Substitutions in a minibinder designed against KorC

The target was the KorC repressor protein of Halopseudomonas xinjiangensis, possibly a single domain of it, and the binder was a helical miniprotein of 64 residues.

Target sequence: MEIPPPYTPKQAYVPTVSLLPYDGGWQAPDREAVRAVLTKAKLDPRLASDFLGVSRKEVNRWTTGEGDVPFACWALLCWRAGVGFTEVWW

Starting binder: QSPRERALEHVGKYVIKLYKKNKGNKGKRKLIKRILKAIAKIIKPYVKTNPELARLYKEIERIL

The predicted pose of the binder on its target:
């Protein structure tokens, strides 16, 4: 039987390094991963800003690649989207 | 503790550390508190069954 695929949308994938614990080699994802996780979480930038308690301008910067998403925000987005609960995290 | 609960604990501990690291920066601490509010809301259902998340929740409440 095939191992179920990682919980990633067909439109994009989430880099493994962005699913590591902060002190386990974590690196911020690229803008395409941010967009994919937002879509999976069913969040547009306004809804994401409300969920995270950050400005919509900050979220937009992440989606365009003008700024890196902070670890905590990324982890919460992945939590919301159901990503990052694979054995890779632990 | 489930893998999902462990991830929440890790994120919460990191954000608390970030809050403490930014002592004297009121603007950053205000933004960090908004993230801590989101974390507290997410972990609250686990506090009755997960002692680590219960301790985390109480620490967040002391900050907020």
């Amino acid at each position: 039987m095939e191992i179920p695929p990682p919980y990633t949308p067909k439109q994009a994938y989430v880099p493994t390094v962005s699913l590591l614990p902060y002190d386990g080699g974590w690196q911020a994802p690229d803008r395409e991963a941010v967009r994919a996780v937002l879509t999976k979480a069913k969040l547009d930038p306004r809804l994401a800003s409300d969920f995270l308690g950050v400005s919509r301008k900050e979220v937009n910067r992440w989606t365009t690649g003008e700024g890196d998403v902070p670890f905590a925000c990324w982890a919460l987005l992945c939590w919301r989207a159901g990503v990052g609960f694979t054995e890779v995290w632990w | 503790q489930s893998p999902r609960e462990r991830a929440l604990e890790h994120v919460g501990k990191y954000v608390i550390k970030l809050y403490k690291k930014n002592k004297g920066n009121k603007g950053k601490r205000k933004l960090i508190k908004r993230i801590l509010k989101a974390i507290a809301k997410i972990i609250k259902p686990y506090v009755k069954t997960n002692p680590e998340l219960a301790r985390l929740y109480k620490e967040i409440e002391r900050i907020l």

The site combined helical target residues, including F51, L52, F71, A72, L76, W79 and W89, with loop residues such as Y22, D23, F85 and W90. None of these binders was made or assayed, so every structure and binding effect is a prediction. Each round applied its substitutions to the running best and was judged against it.

Round 1. L18N replaced a leucine in helix 1 of the starting binder, which could not be placed reliably on the target and so had no assignable contacts. Predicted affinity was higher, and the variant became the running best. N18 made no consistent contact with the target, leaving the gain unexplained.

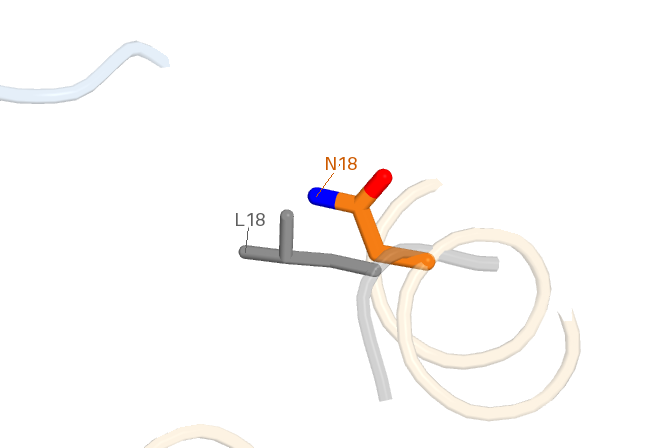
L18N, with the old side chain gray and the new one orange; target residues, blue in the close-ups, are too distant to be drawn here. The close-ups each come from a single predicted structure, whose polar contacts are dashed; a bond that most other predictions lack is treated as absent in the text.

Round 2. I35P changed a helix 2 isoleucine that grazed the target's L52 and A72. The variant was a poorer predicted binder and was dropped. It had no dependable binding position, plausibly because proline lacks the backbone NH that a helix needs and distorted helix 2.

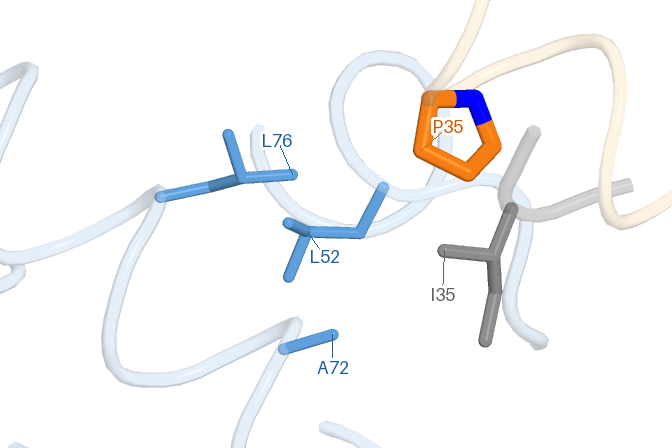
I35P with target residues L52, A72 and L76.

Round 3. Y14H in helix 1 was paired with L31Q in helix 2. The tyrosine had rested against the target's Y22 and F71, while the leucine had no regular partner. Predicted affinity was much higher, and both substitutions were kept. H14 met the same two rings, Q31 remained unengaged, and the binder's I39 lost target L76. A smaller, more polar ring may have fitted better at position 14, but the contacts did not explain the gain or assign it to either change.

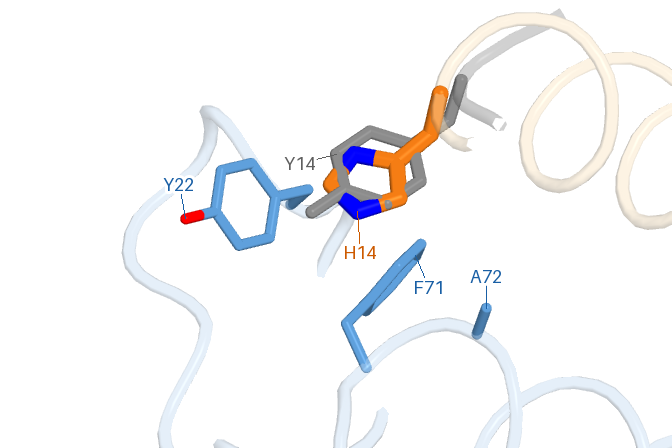
Y14H with target residues Y22, F71 and A72.

Round 4. R4M altered a helix 1 arginine that lay against the target's W79 and shared hydrogen bonds with it, involving the backbone of each residue. The substitution was predicted to be severely damaging and was discarded. The binder could no longer be placed with confidence. Methionine is long and flexible but lacks arginine's hydrogen-bond donors, which probably helped anchor this end of the helix.

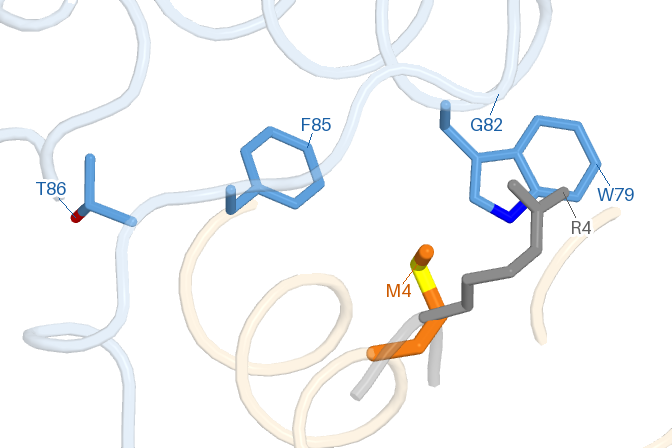
R4M with target residues W79, G82, F85 and T86.

Round 5. K17R exchanged a helix 1 lysine that only brushed the target's D23. It was predicted to be tolerated, with no real change, and the running best retained lysine. R17 found no lasting partner, suggesting that the choice between these positive side chains mattered little here.

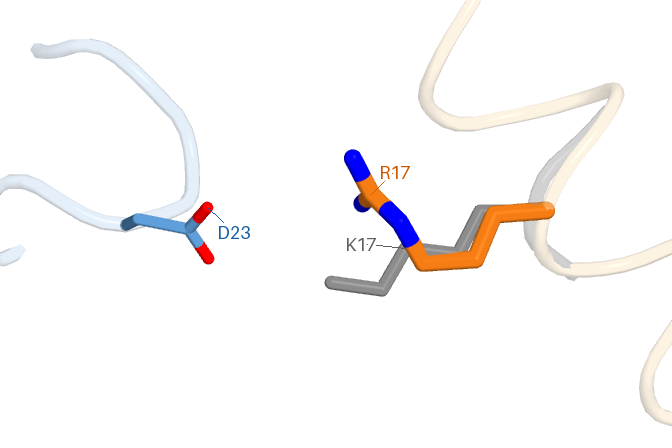
K17R with target residue D23.

Round 6. A7E changed a helix 1 alanine touching the target's W89, and E61K reversed a helix 3 charge with no stable target contact. The pair was inferior by the score and was not kept. E7 lay against target F85 and W90, K61 stayed unengaged, and the binder's H10 lost W90. That loss may have contributed, though neither substitution could be blamed individually.

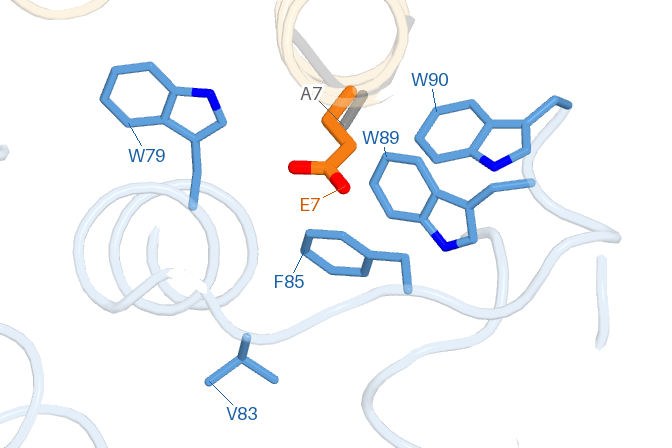
A7E with target residues W79, V83, F85, W89 and W90.

Round 7. I42M replaced a helix 2 isoleucine nestled against the target's F51 and W79. Predicted affinity was far lower, so isoleucine stayed. No reliable complex emerged. Both residues are hydrophobic, so the two rings presumably favored isoleucine's compact, branched shape over a longer, more flexible chain.

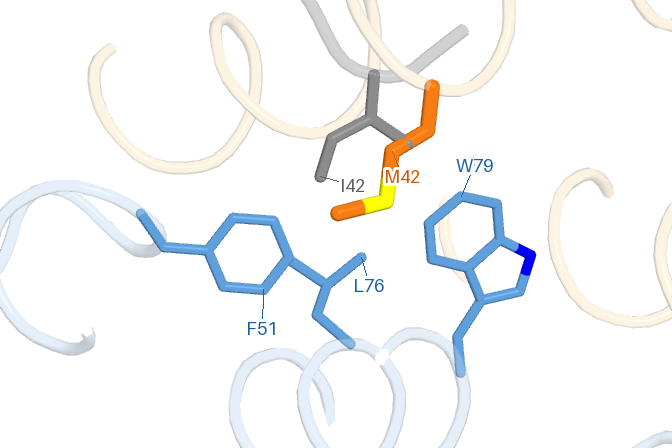
I42M with target residues F51, L76 and W79.

Round 8. L8Y put tyrosine in place of a helix 1 leucine that leaned on the target's W79. This was a much poorer predicted binder and was set aside. Its placement became uncertain, perhaps because the ring was too bulky for the space beside W79.

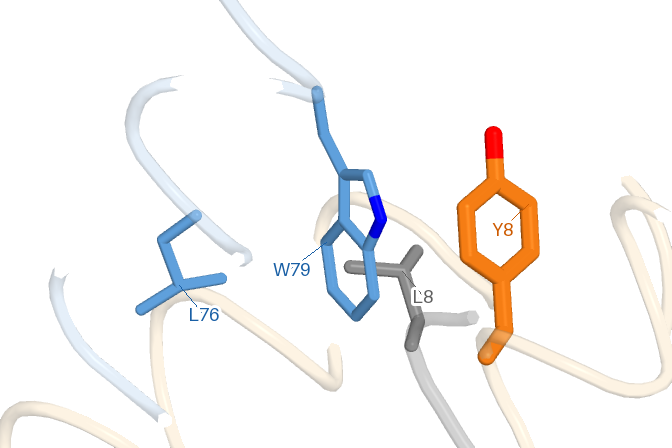
L8Y with target residues L76 and W79.

Round 9. R6N and R34L removed two arginines, one in helix 1 against the target's W90 and one in helix 2 just reaching its L52 and G53. Together they were predicted to be strongly damaging, and neither was retained. N6 still touched W90, L34 settled against G53, and the binder's V11 and I39 gained F71 and L76, respectively. These contacts did not account for the decline.

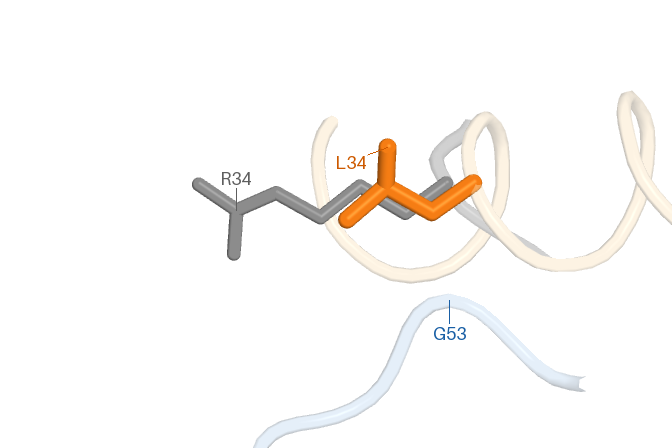
R34L with target residue G53.

Round 10. L8F replaced the leucine beside the target's W79 with phenylalanine. The variant was far inferior by the score, and leucine remained. F8 reached target L76, W79 and F85, and the binder's A7 and V11 gained contacts. However, R4 lost its hydrogen bond to the W79 backbone, V11 lost L76, and A38 lost L52. As with tyrosine, the large ring seemed to disturb the surrounding fit.

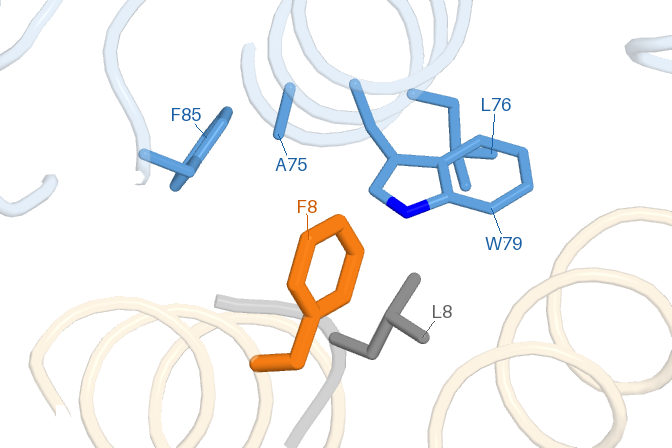
L8F with target residues A75, L76, W79 and F85.

Round 11. A7E was combined with K13L in helix 1 and E52D in helix 3. Of the old residues, only A7 had a steady partner, the target's W89. Predicted affinity rose greatly, and all three entered the running best. The binder repositioned, with E7 against target F85 and W90, while its L13 and D52 stayed unengaged. Its H10 gained a hydrogen bond to the W89 backbone and lost F71, and V11 traded A72 and L76 for A75 and F85. The new arrangement may have driven the gain, but A7E could not take sole credit, having also been part of the poorer pair in round 6.

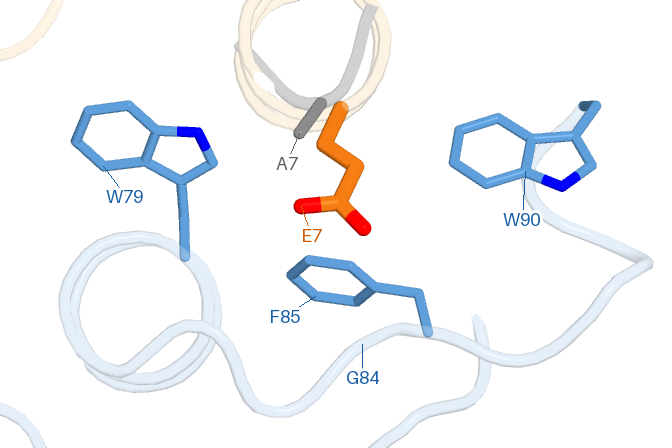
A7E with target residues W79, G84, F85 and W90, the old binder laid onto the new pose.

Round 12. R4A, E7K and H14R all fell in helix 1. R4 had held the target's W79, E7 had touched F85 and W90, and H14 now contacted P21, F71 and W89, hydrogen-bonding to the W89 backbone. The result was a far poorer predicted binder and was rejected. In an altered pose, A4 bonded backbone to backbone with target F85, K7 bonded to the G84 and E87 backbones, and R14 met Y22 and F71. The new bonds apparently could not replace those lost to W79 and W89, including the one from H10.

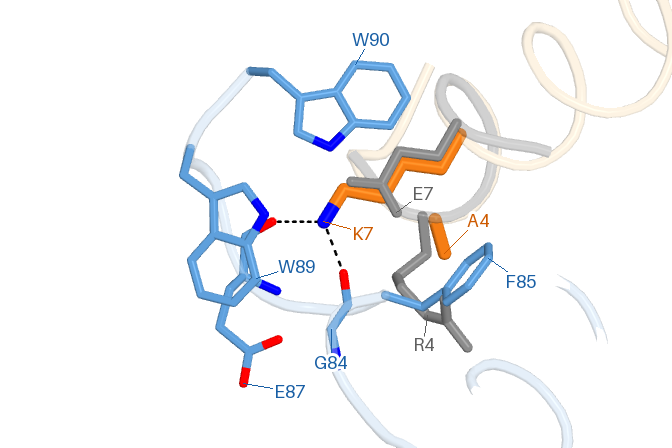
E7K and R4A with target residues G84, F85, E87, W89 and W90, the old binder laid onto the new pose.

Round 13. N18Y changed an asparagine that by now lay against the target's Y22 and F71, and I39M changed a helix 2 isoleucine touching L76. Predicted affinity was essentially unchanged, and the running best stood. Both new residues kept those partners. The binder's I42 gained L76, while H14 lost F71, K21 lost Y22 and I32 lost A72, so the larger or longer side chains seemed to be accommodated through rearrangement.

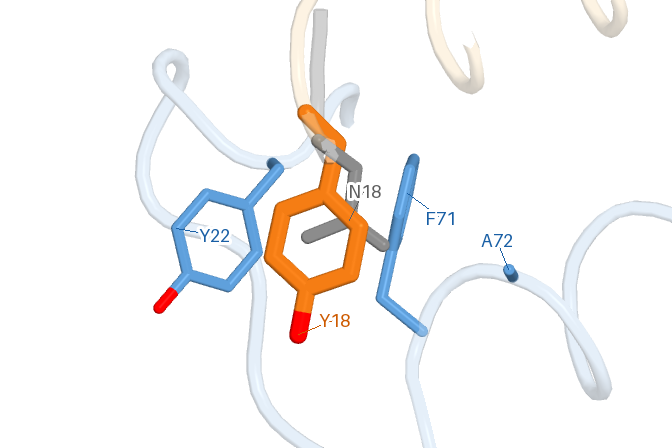
N18Y with target residues Y22, F71 and A72.

Round 14. L8A shortened the leucine against the target's W79, and I39L reshaped the isoleucine against L76. The pair was predicted to be tolerated but offered no advantage and was not adopted. A8 still reached W79, L39 only skimmed L76, and the binder's V11 gained W79 as E7 lost F85. Position 8 thus appeared to accept a smaller side chain much more readily than a ring.

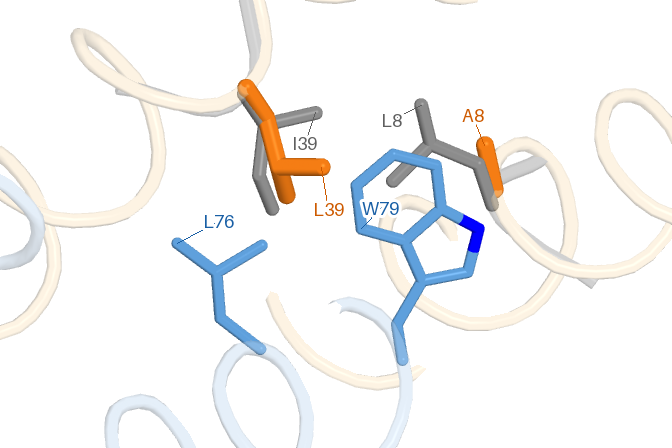
L8A and I39L with target residues L76 and W79.

Round 15. R4L, K17F and I32S replaced the arginine bonded to the target's W79, a lysine now forming a salt bridge with D23, and a helix 2 isoleucine against A72. Predicted affinity fell steeply, and all three were discarded. The binder moved, leaving L4 touching W79 without hydrogen bonds and F17 and S32 without partners. L8 lost W79, and H10 exchanged target W89 and W90 for P21 and Y22. Losing the polar anchors was a likely cause, though the effects could not be separated.

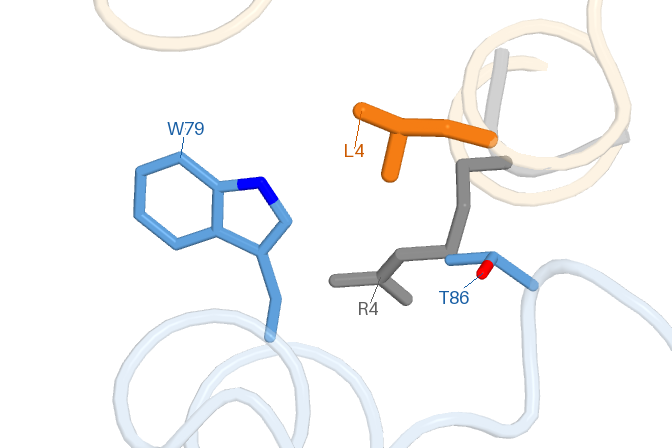
R4L with target residues W79 and T86, the old binder laid onto the new pose.

Round 16. E7S shortened the glutamate against the target's F85 and W90, and N18L restored leucine where asparagine met Y22 and F71. The variant was markedly inferior by the score and was dropped. S7 kept both partners, but L18 had none, and the binder sat differently. The hydrogen bonds from R4's backbone to W79 and from H10 to W89 disappeared, which probably outweighed the new contacts elsewhere.

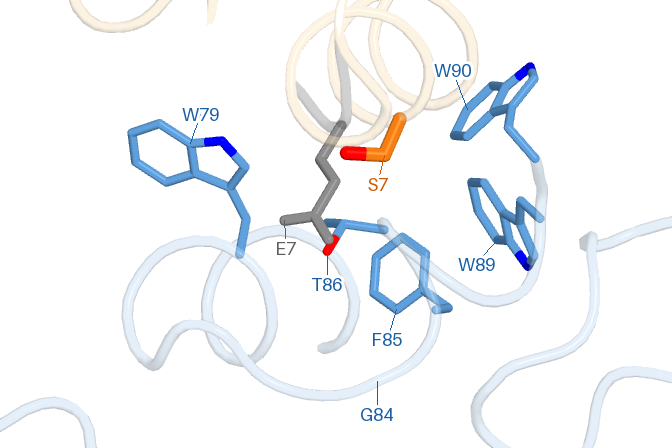
E7S with target residues W79, G84, F85, T86, W89 and W90.

Round 17. H10I, H14K and N18L altered one face of helix 1. Both histidines had hydrogen-bonded to the target's W89 backbone, with H10 also touching W90 and H14 touching P21 and F71, while N18 had met Y22 and F71. The combination was predicted to be highly damaging and was not carried forward. No trustworthy pose remained, possibly because both histidine bonds were removed at once.

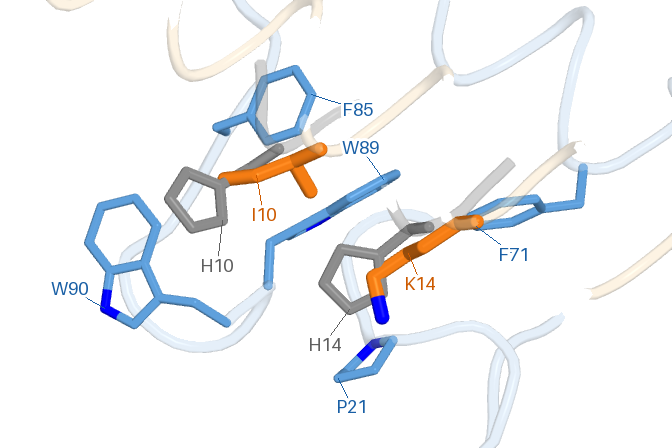
H14K and H10I with target residues P21, F71, F85, W89 and W90.

Round 18. R4Y, H14Y and Q31F put large aromatic residues in place of the arginine at the target's W79, the histidine among P21, F71 and W89, and a glutamine now touching P70. Predicted affinity was much lower, and the running best was retained. The model could not settle on a complex. Crowding and lost hydrogen bonds were plausible causes, and replacing R4 alone had already done comparable predicted harm.

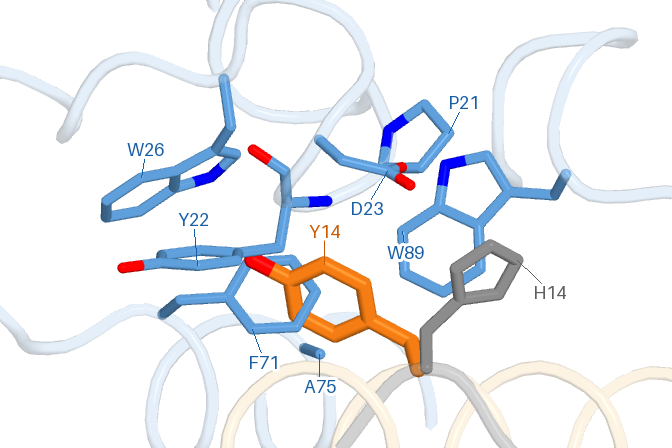
H14Y with target residues P21, Y22, D23, W26, F71, A75 and W89, the variant laid onto the earlier design's pose.

The best design overall came from round 11 and carried A7E, K13L, Y14H, L18N, L31Q and E52D. It was a far better predicted binder than the start, with a confidently modelled interface.

Final binder: QSPRERELEHVGLHVIKNYKKNKGNKGKRKQIKRILKAIAKIIKPYVKTNPDLARLYKEIERIL

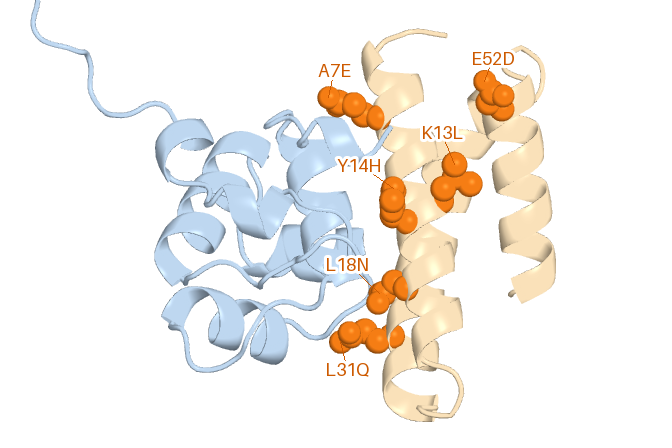
The whole final complex, with the target pale blue, the binder pale orange and side chains that differ from the start shown as orange spheres.

The predictions favored a binder that covered this target's aromatic surface while hydrogen-bonding to its backbone. In helix 1, that meant arginine at position 4 for target W79 and histidines at 10 and 14 for the W89 backbone, although the histidines were changed only alongside other residues. The binder's R6 and E7 lay against W90, V11 covered A75 and F85, and K17 paired with D23. Position 8 suited a small or medium aliphatic residue, and position 18 did better with asparagine or tyrosine than with leucine.

In helix 2, the predictions favored branched hydrophobic side chains, with I35 against target L52, A72, C73 and L76, and I42 against F51 and W79. Position 39 also accepted methionine or leucine, and R34 added a hydrogen bond to the G53 backbone. The predictions argued against replacing R4, removing R6 and R34 together, and placing a ring at 8, proline at 35 or methionine at 42. Added contacts were not enough to raise predicted affinity when the hydrogen bonds to W79 or W89 were lost.